# Antibody design against dynactin subunit 5 from Saccharomycodes ludwigii

Target sequence: MEKGKKKDIDINRAKWIETNNGNRISIEAIIKVPENILIKGRCCFHPNCKILTINDKNDGKHQGNQISMGEVVILAEDCALLCKSDNDSVQNKHIMKLGSFIYIGEGTELSNVLKLHDRIIVGKNCKIPNNCEVGSVVIIQDGIKLPNHYKIPSYSKVVGNHGKGTSGVTEDFVIQQLEPCFYALIENWCMQLYVGVPISIVQNEMGSYGVYV

Starting antibody Fv, numbered sequentially along each chain: VH: DVQLQESGPSLVKPSQTLSLTCSVTGDSITYTLSSWIRKFPGNRLEYMGYVFVENVTDYNPSLKSRISITRDTSKNQYYLDLNSVTTEDTATYYCANNPLQYWGQGTLVTVSA VL: DIVLTQSPATLSVTPGNSVSLSCRASQSVGDLLHWYQQKSHESPRLLIKYANELESGIPSRFRGRGRGTRFRLSINSVETEDFGMYFCQQSLNDILTFGGGTKLEIK

In silico complex, binder last:
Amino acid sequence: MEKGKKKDIDINRAKWIETNNGNRISIEAIIKVPENILIKGRCCFHPNCKILTINDKNDGKHQGNQISMGEVVILAEDCALLCKSDNDSVQNKHIMKLGSFIYIGEGTELSNVLKLHDRIIVGKNCKIPNNCEVGSVVIIQDGIKLPNHYKIPSYSKVVGNHGKGTSGVTEDFVIQQLEPCFYALIENWCMQLYVGVPISIVQNEMGSYGVYV
Amino acid sequence: DVQLQESGPSLVKPSQTLSLTCSVTGDSITYTLSSWIRKFPGNRLEYMGYVFVENVTDYNPSLKSRISITRDTSKNQYYLDLNSVTTEDTATYYCANNPLQYWGQGTLVTVSA
Amino acid sequence: DIVLTQSPATLSVTPGNSVSLSCRASQSVGDLLHWYQQKSHESPRLLIKYANELESGIPSRFRGRGRGTRFRLSINSVETEDFGMYFCQQSLNDILTFGGGTKLEIK
């Protein structure tokens, strides 16, 4: 009803926590079993993004699945990283690894992904499922659903076939090659997104941490 | 599959702003490196610059004070504005993507009184 | 800025003969050097990418070679359709540059 309007009016009162390593985490981010989540630094988790590690067998807190991230991983609003245990692993855990300079767009879901390397843009409302691997310097357009176990080579753009007039998720896509200049372009954009986190964080450049109004 | 088409005026007066549109089909420009190139009458090619996402641009230093490349993802179009033109800006203007994988047909723009 | 110098500026050849065009970079570009053909009233067409990789659909009479600062484009047994402008282009920097071009014309 009025929640969206109250949220809009309260634009300068978003609450963020900054860790010692420069991670900027919205208080509205949803993190389950945080001891299973390893973050190097300068990552940014927007409101209502989800980072969930779930063990089906034990629901164990710190011996379950693990998600690790490098630097400058930007999780947009409402995206989800889901690491759910498959019941037949040797140590009963799945490890999702994300490199550095990665943007995950609004509403995108990563489920039991094997690895995202470095310098990756994943658009809005994508689905990247079990054991997918994404190389370095990759762009995945909005609305792409990869098959399980799919591998995207480095320097690739994944382009969906939207000529049928749909803006929904598509499994019909092609791979185009990216030029070397995208190495720096993706990194620079991820840094701009990190620096551009709301004005309240800029007000605390003096090294103070806490809730920003 | 990917097609680019330039549109805009073919004649511009000196000191005015040259404004061109590139219309793109077959690919979204949201995460596309969108470029402008021009060819002068002596067959010299000049890469003018690009826009990538909304806040990442870079321009040829020879044009940096006069050029702006912008876009509208809802229309899948991007734009060239070149200010304070002179007769030396007479050229065929091309749009191209990623950054030179796909080219438009080009449009001749003449700058004269 | 990386300057690409092409030579000769104009090359006159009888169809059936072979030619070689030069491109020199002001600094090393590794293999990030590409060759384009442009005929009158057409957009540039990619011929060779990454110094020596033939683009799909381009006749095998075109051959690229080189690395670093010195590059050549060879055309074996020139055909009448090959006349036009040839440009080298570097992609090391995000602001790309082109050579001044070589005009291939009928002798």

All structures and binding outcomes here are computed predictions, not measurements.

## Candidate 1

Q: What happens with leucine in place of heavy Tyr31, methionine in place of heavy Asn98, arginine in place of light Leu32 and serine in place of light Asp94?

A: The calculation strongly disfavors them and finds no reliable pose. In the starting design, Tyr31 of CDR-H1 packs against target Ile121, Gly123, Ile139 and Trp189 and hydrogen-bonds to Asp142. Leucine cannot make that bond, while arginine puts charge where Leu32 meets nonpolar target Pro180. Either could contribute.

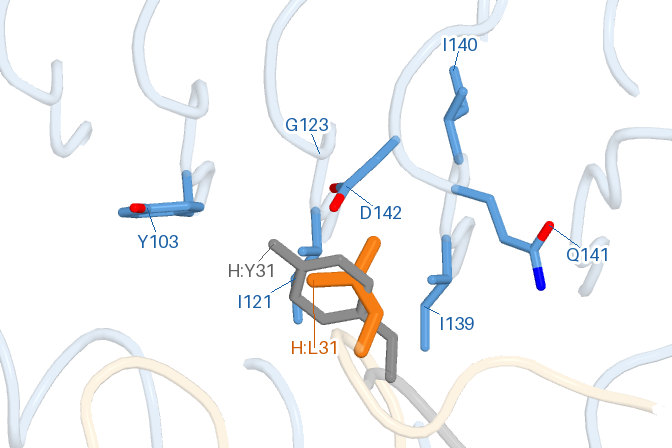
Leucine in place of heavy Tyr31 near target Ile121, Ile139 and Asp142, with the old side chain gray, the new orange and target residues blue. Here and below, any dashes link polar atoms that lie close in one sampled model; the description keeps to bonds found in a majority of the models.

## Candidate 2

Q: How do tyrosine in place of heavy Leu33 and threonine in place of heavy Phe52 fare?

A: They score far below the incumbent, still the starting design, with no dependable pose. Both original residues contact target Phe182 and Leu185, and Phe52 of CDR-H2 also reaches Ile121 and Ile139. Threonine may underfill this hydrophobic patch, and tyrosine may crowd it.

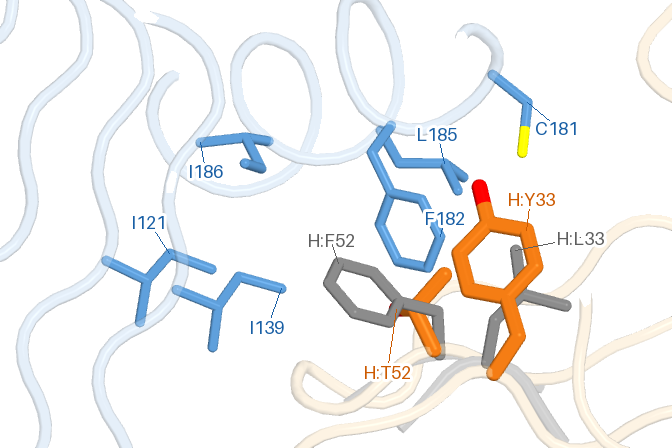
The heavy 33 and 52 swaps, overlaid on the earlier pose, with target Ile121, Phe182 and Leu185.

## Candidate 3

Q: What about heavy-chain glutamate in place of Tyr31, proline in place of Leu33, leucine in place of Tyr50 and phenylalanine in place of Tyr102?

A: Binding is predicted to suffer badly, and placement becomes uncertain. Glutamate would bring negative charge toward target Asp142. The other swaps alter residues lying against target Leu185 and remove Tyr102's hydrogen bond to target Gln176, so the cause cannot be isolated.

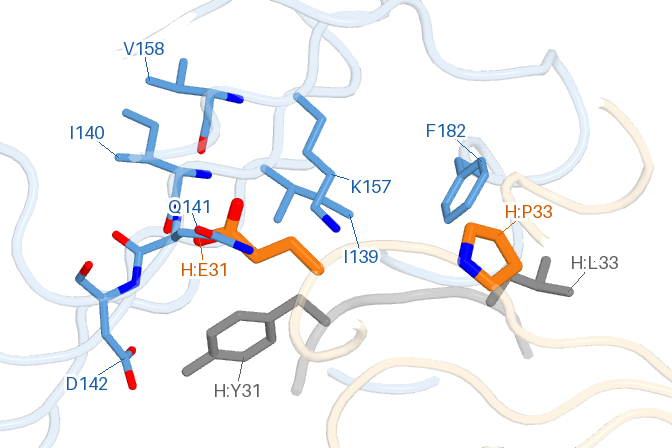
The heavy 31 and 33 swaps, overlaid on the earlier pose, with target Ile139, Asp142 and Phe182.

## Candidate 4

Q: What follows from aspartate in place of both heavy Asn55 and heavy Gln101?

A: This candidate comes out behind in the prediction. Gln101 of CDR-H3 hydrogen-bonds to target Gln177's backbone, whereas aspartate sits near target Glu179, suggesting repulsion. Position 55 loses its faint contact with target Gln192. The pose shifts, breaking bonds from heavy Asp27 and Tyr102 to target Gln141 and Gln176, respectively.

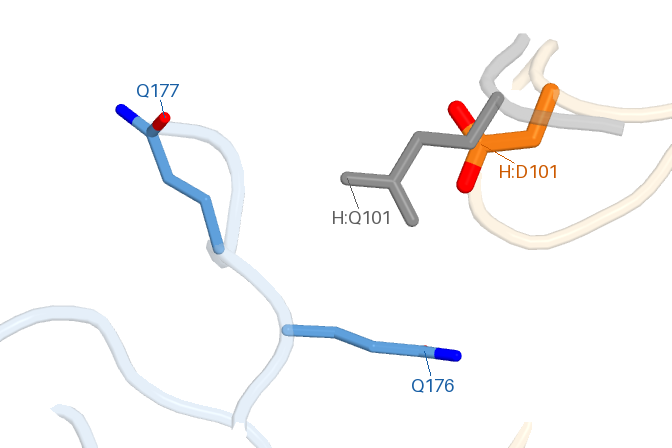
Aspartate in place of heavy Gln101, with target Gln176 and Gln177.

## Candidate 5

Q: How does the heavy chain take glycine in place of Ser28, phenylalanine in place of Tyr31, proline in place of Tyr50 and glutamine in place of Val53?

A: The calculation heavily disfavors the set, leaving no trustworthy pose. Phenylalanine lacks the hydroxyl available for bonding to target Asp142, proline may distort CDR-H2, and glutamine makes the contact with target Trp189 polar. Each is a plausible cost.

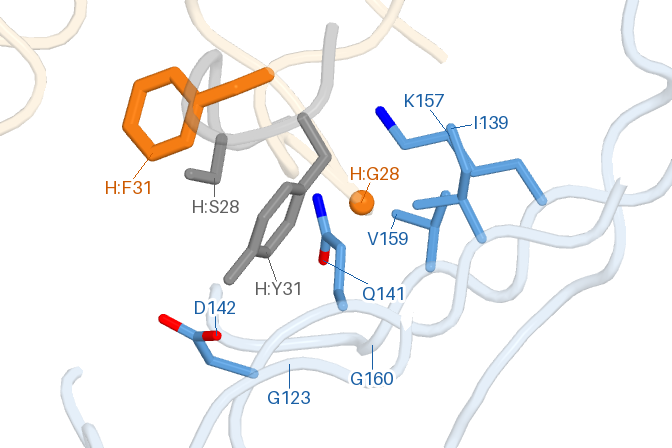
The heavy 28 and 31 swaps, overlaid on the earlier pose, with target Gln141, Asp142 and Lys157.

## Candidate 6

Q: What do leucine in place of heavy Tyr31 and isoleucine in place of heavy Phe52 do?

A: They are predicted to impair binding severely, with no convincing pose. Both rings normally cover target Ile121 and Ile139. The replacements are hydrophobic, so ring shape or the tyrosine's hydrogen bond probably matters too.

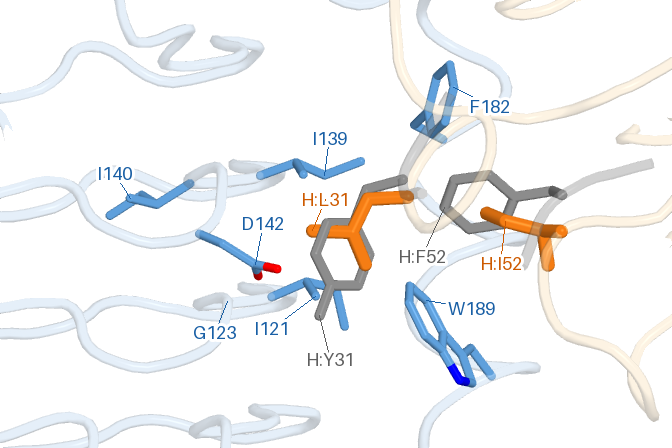
The heavy 31 and 52 swaps, with target Ile121, Ile139 and Asp142.

## Candidate 7

Q: How do proline in place of light Asp94 and phenylalanine in place of light Leu96 compare?

A: The pair comes out ahead in the prediction and becomes the incumbent. In CDR-L3, Phe96 reaches target Cys181, where leucine had no stable contact, while position 94 still only grazes it. A more nonpolar surrounding may suit this cysteine. Heavy Tyr31 trades packing against target Trp189 for Gln141 and Asp142. The hydrogen bonds from heavy Gln101 and Tyr102 disappear, so they seem dispensable.

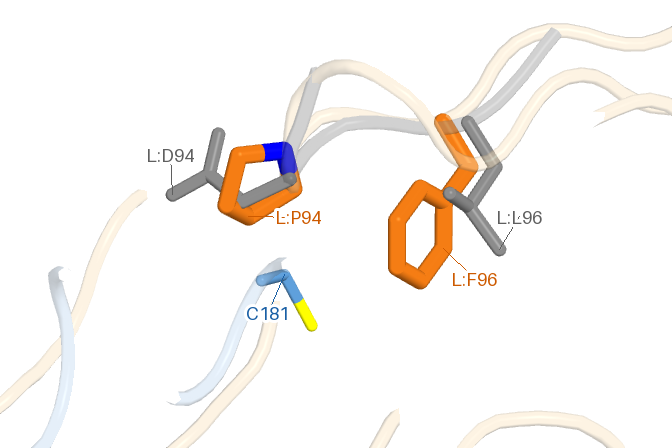
The light 94 and 96 swaps, with target Cys181.

## Candidate 8

Q: What results from phenylalanine in place of light Leu32 and arginine in place of light Tyr50?

A: The prediction is about level, and the incumbent stays. Both positions, in CDR-L1 and CDR-L2, keep contact with target Pro180. Tyr50's hydrogen bond to target Glu179 goes, and arginine forms no salt bridge to replace it.

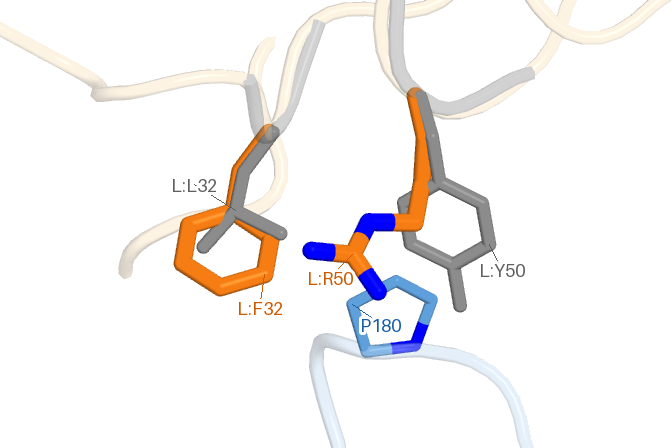
The light 32 and 50 swaps near target Pro180, with the old binder overlaid on the new pose.

## Candidate 9

Q: What about phenylalanine in place of heavy Asp27, aspartate in place of heavy Leu33, leucine in place of heavy Phe52 and glutamate in place of light Tyr50?

A: The candidate scores far below the incumbent and has no reliable pose. Asp27 has no stable contact left to lose. Likelier causes are charge against target Leu185 at position 33, the missing ring at 52, and glutamate facing target Glu179.

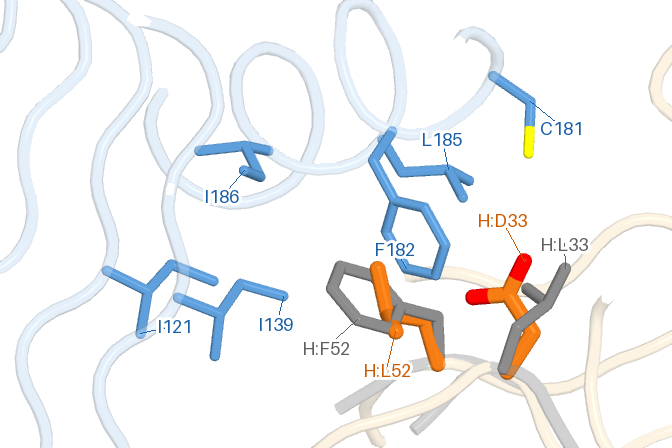
The heavy 33 and 52 swaps, overlaid on the earlier pose, with target Ile121, Phe182 and Leu185.

## Candidate 10

Q: How do phenylalanine in place of light Leu32 and threonine in place of light Ser91 fare?

A: Predicted binding is essentially unchanged, so neither is kept. Phenylalanine preserves packing against target Pro180. Threonine, like serine, skims target Glu179 and adds only a faint touch on Cys181.

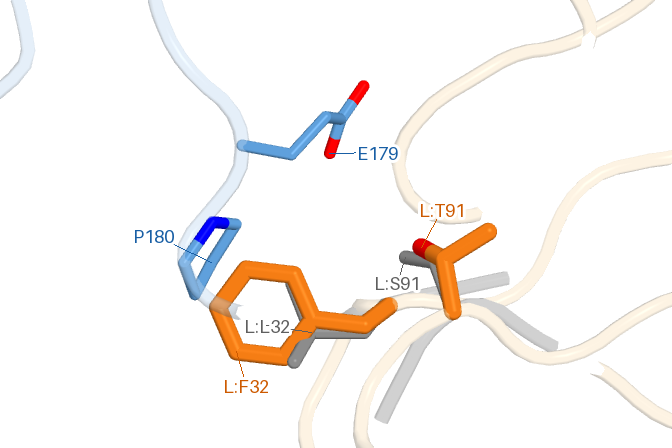
The light 32 and 91 swaps, with target Glu179 and Pro180.

## Candidate 11

Q: What happens with isoleucine in place of light Leu32 and serine in place of light Phe96?

A: The calculation rates this a near tie, and the incumbent stays. Isoleucine holds target Pro180, but serine loses Cys181, and light Tyr50's hydrogen bond goes. New contacts from heavy Asn55's backbone to target Gln192 and heavy Leu100 to target Glu179 may compensate. Phe96 therefore appears nonessential.

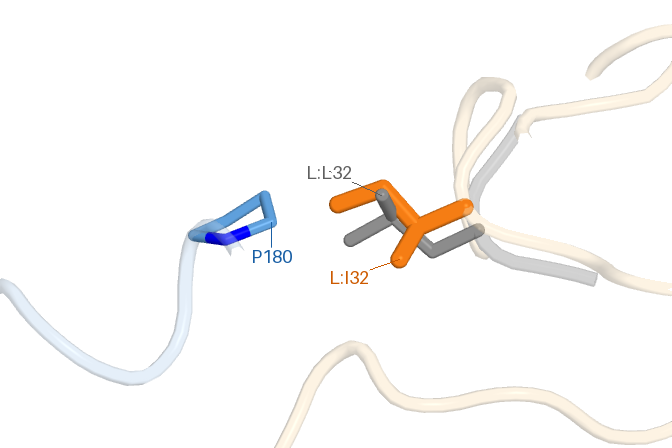
Isoleucine in place of light Leu32, with target Pro180.

## Candidate 12

Q: What do asparagine in place of light Asp31 and valine in place of light Leu32 do?

A: They are predicted to improve binding, and both carry forward. Valine meets target Pro180 as leucine did, and position 31 still has no stable contact, so the contacts do not explain the gain. Removing negative charge in the vicinity of target Glu179 might help.

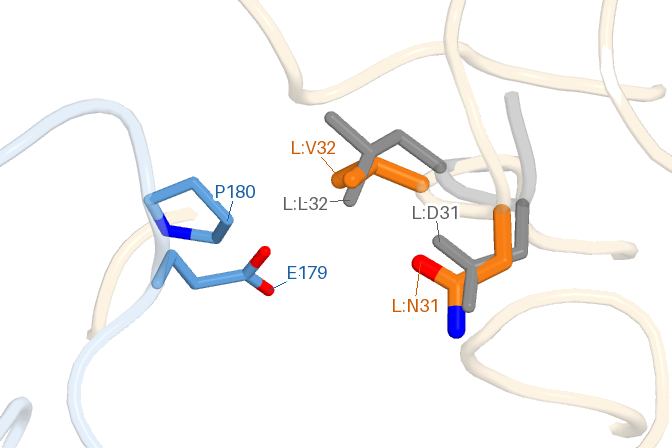
The light 31 and 32 swaps, with target Glu179 and Pro180.

## Candidate 13

Q: What follows from phenylalanine in place of light Leu92 and aspartate in place of light Pro94?

A: The pair falls far behind in the prediction. In the incumbent, Pro94 rests against target Cys181, and Leu92 brushes Pro180 and Cys181. Neither replacement holds a contact, and heavy Tyr31 loses packing against target Asp142. Proline may steady CDR-L3, although the starting design docks with Asp94, and Phe92 may share the blame.

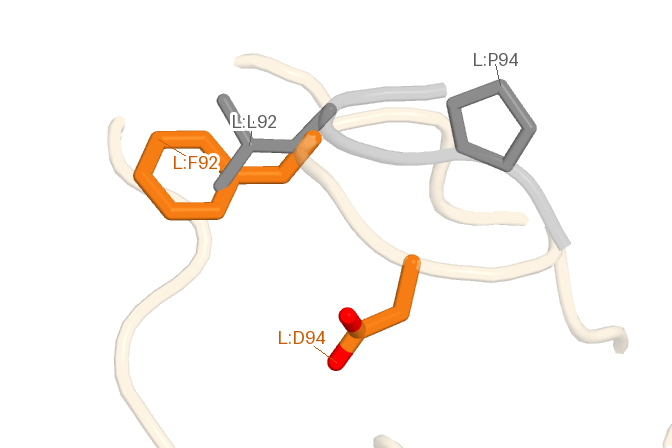
The light 92 and 94 swaps, with the old binder overlaid on the new pose and no target residue close enough to draw.

## Candidate 14

Q: How do leucine in place of heavy Val53, phenylalanine in place of heavy Val56, serine in place of heavy Pro99 and leucine in place of light Ile95 compare?

A: The calculation favors them, giving a new incumbent. In CDR-H2, Val56 reaches only target Trp189, whereas phenylalanine also covers Leu185, Asn188 and Gln192 along the helix. That is a plausible source of the gain, though it is not tested alone. Leu53 keeps target Trp189, Ser99 keeps Glu179, and light Leu95 has no stable contact. Heavy Asn98 gains packing against target Glu179 and Phe182, while light Tyr50 loses its hydrogen bond.

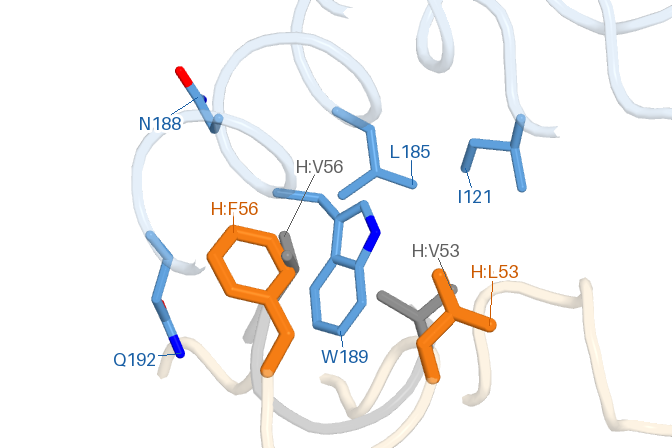
The heavy 53 and 56 swaps, with target Leu185, Asn188, Trp189 and Gln192.

## The final design

Candidate 14 is the overall best, scoring far above the start with a confidently predicted interface. It combines the swaps of candidates 7, 12 and 14.

Final sequences: VH: DVQLQESGPSLVKPSQTLSLTCSVTGDSITYTLSSWIRKFPGNRLEYMGYVFLENFTDYNPSLKSRISITRDTSKNQYYLDLNSVTTEDTATYYCANNSLQYWGQGTLVTVSA VL: DIVLTQSPATLSVTPGNSVSLSCRASQSVGNVLHWYQQKSHESPRLLIKYANELESGIPSRFRGRGRGTRFRLSINSVETEDFGMYFCQQSLNPLFTFGGGTKLEIK

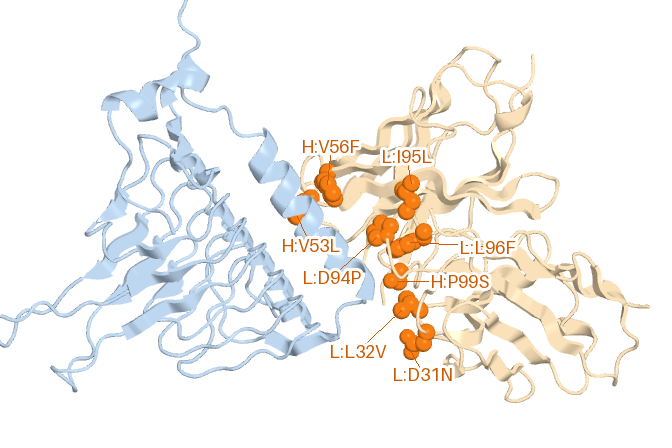
The final complex, with the target pale blue, the binder pale orange and side chains that differ from the start as orange spheres.

## What the target wants

The predictions favor hydrophobic coverage of the target helix bearing Phe182, Leu185 and Trp189, together with the strand residues Ile121 and Ile139. Heavy Tyr31 provides a ring and a hydrogen bond to target Asp142, with Leu33, Tyr50 and Phe52 covering the adjoining nonpolar surface. Every candidate altering any of these loses a reliable pose, though always alongside other swaps. Heavy Leu53 and aromatic Phe56 extend the coverage, and polar Asn98 hydrogen-bonds to target Glu179.

On the light chain, the predictions favor a nonpolar residue at 32 against target Pro180, with some latitude in size, and Pro94 kept together with Leu92 near target Cys181. Light 50 and 96 appear more forgiving. Avoid shrinking the central heavy-chain rings, placing charge on the hydrophobic patch, or pointing acidic side chains toward target Asp142 and Glu179.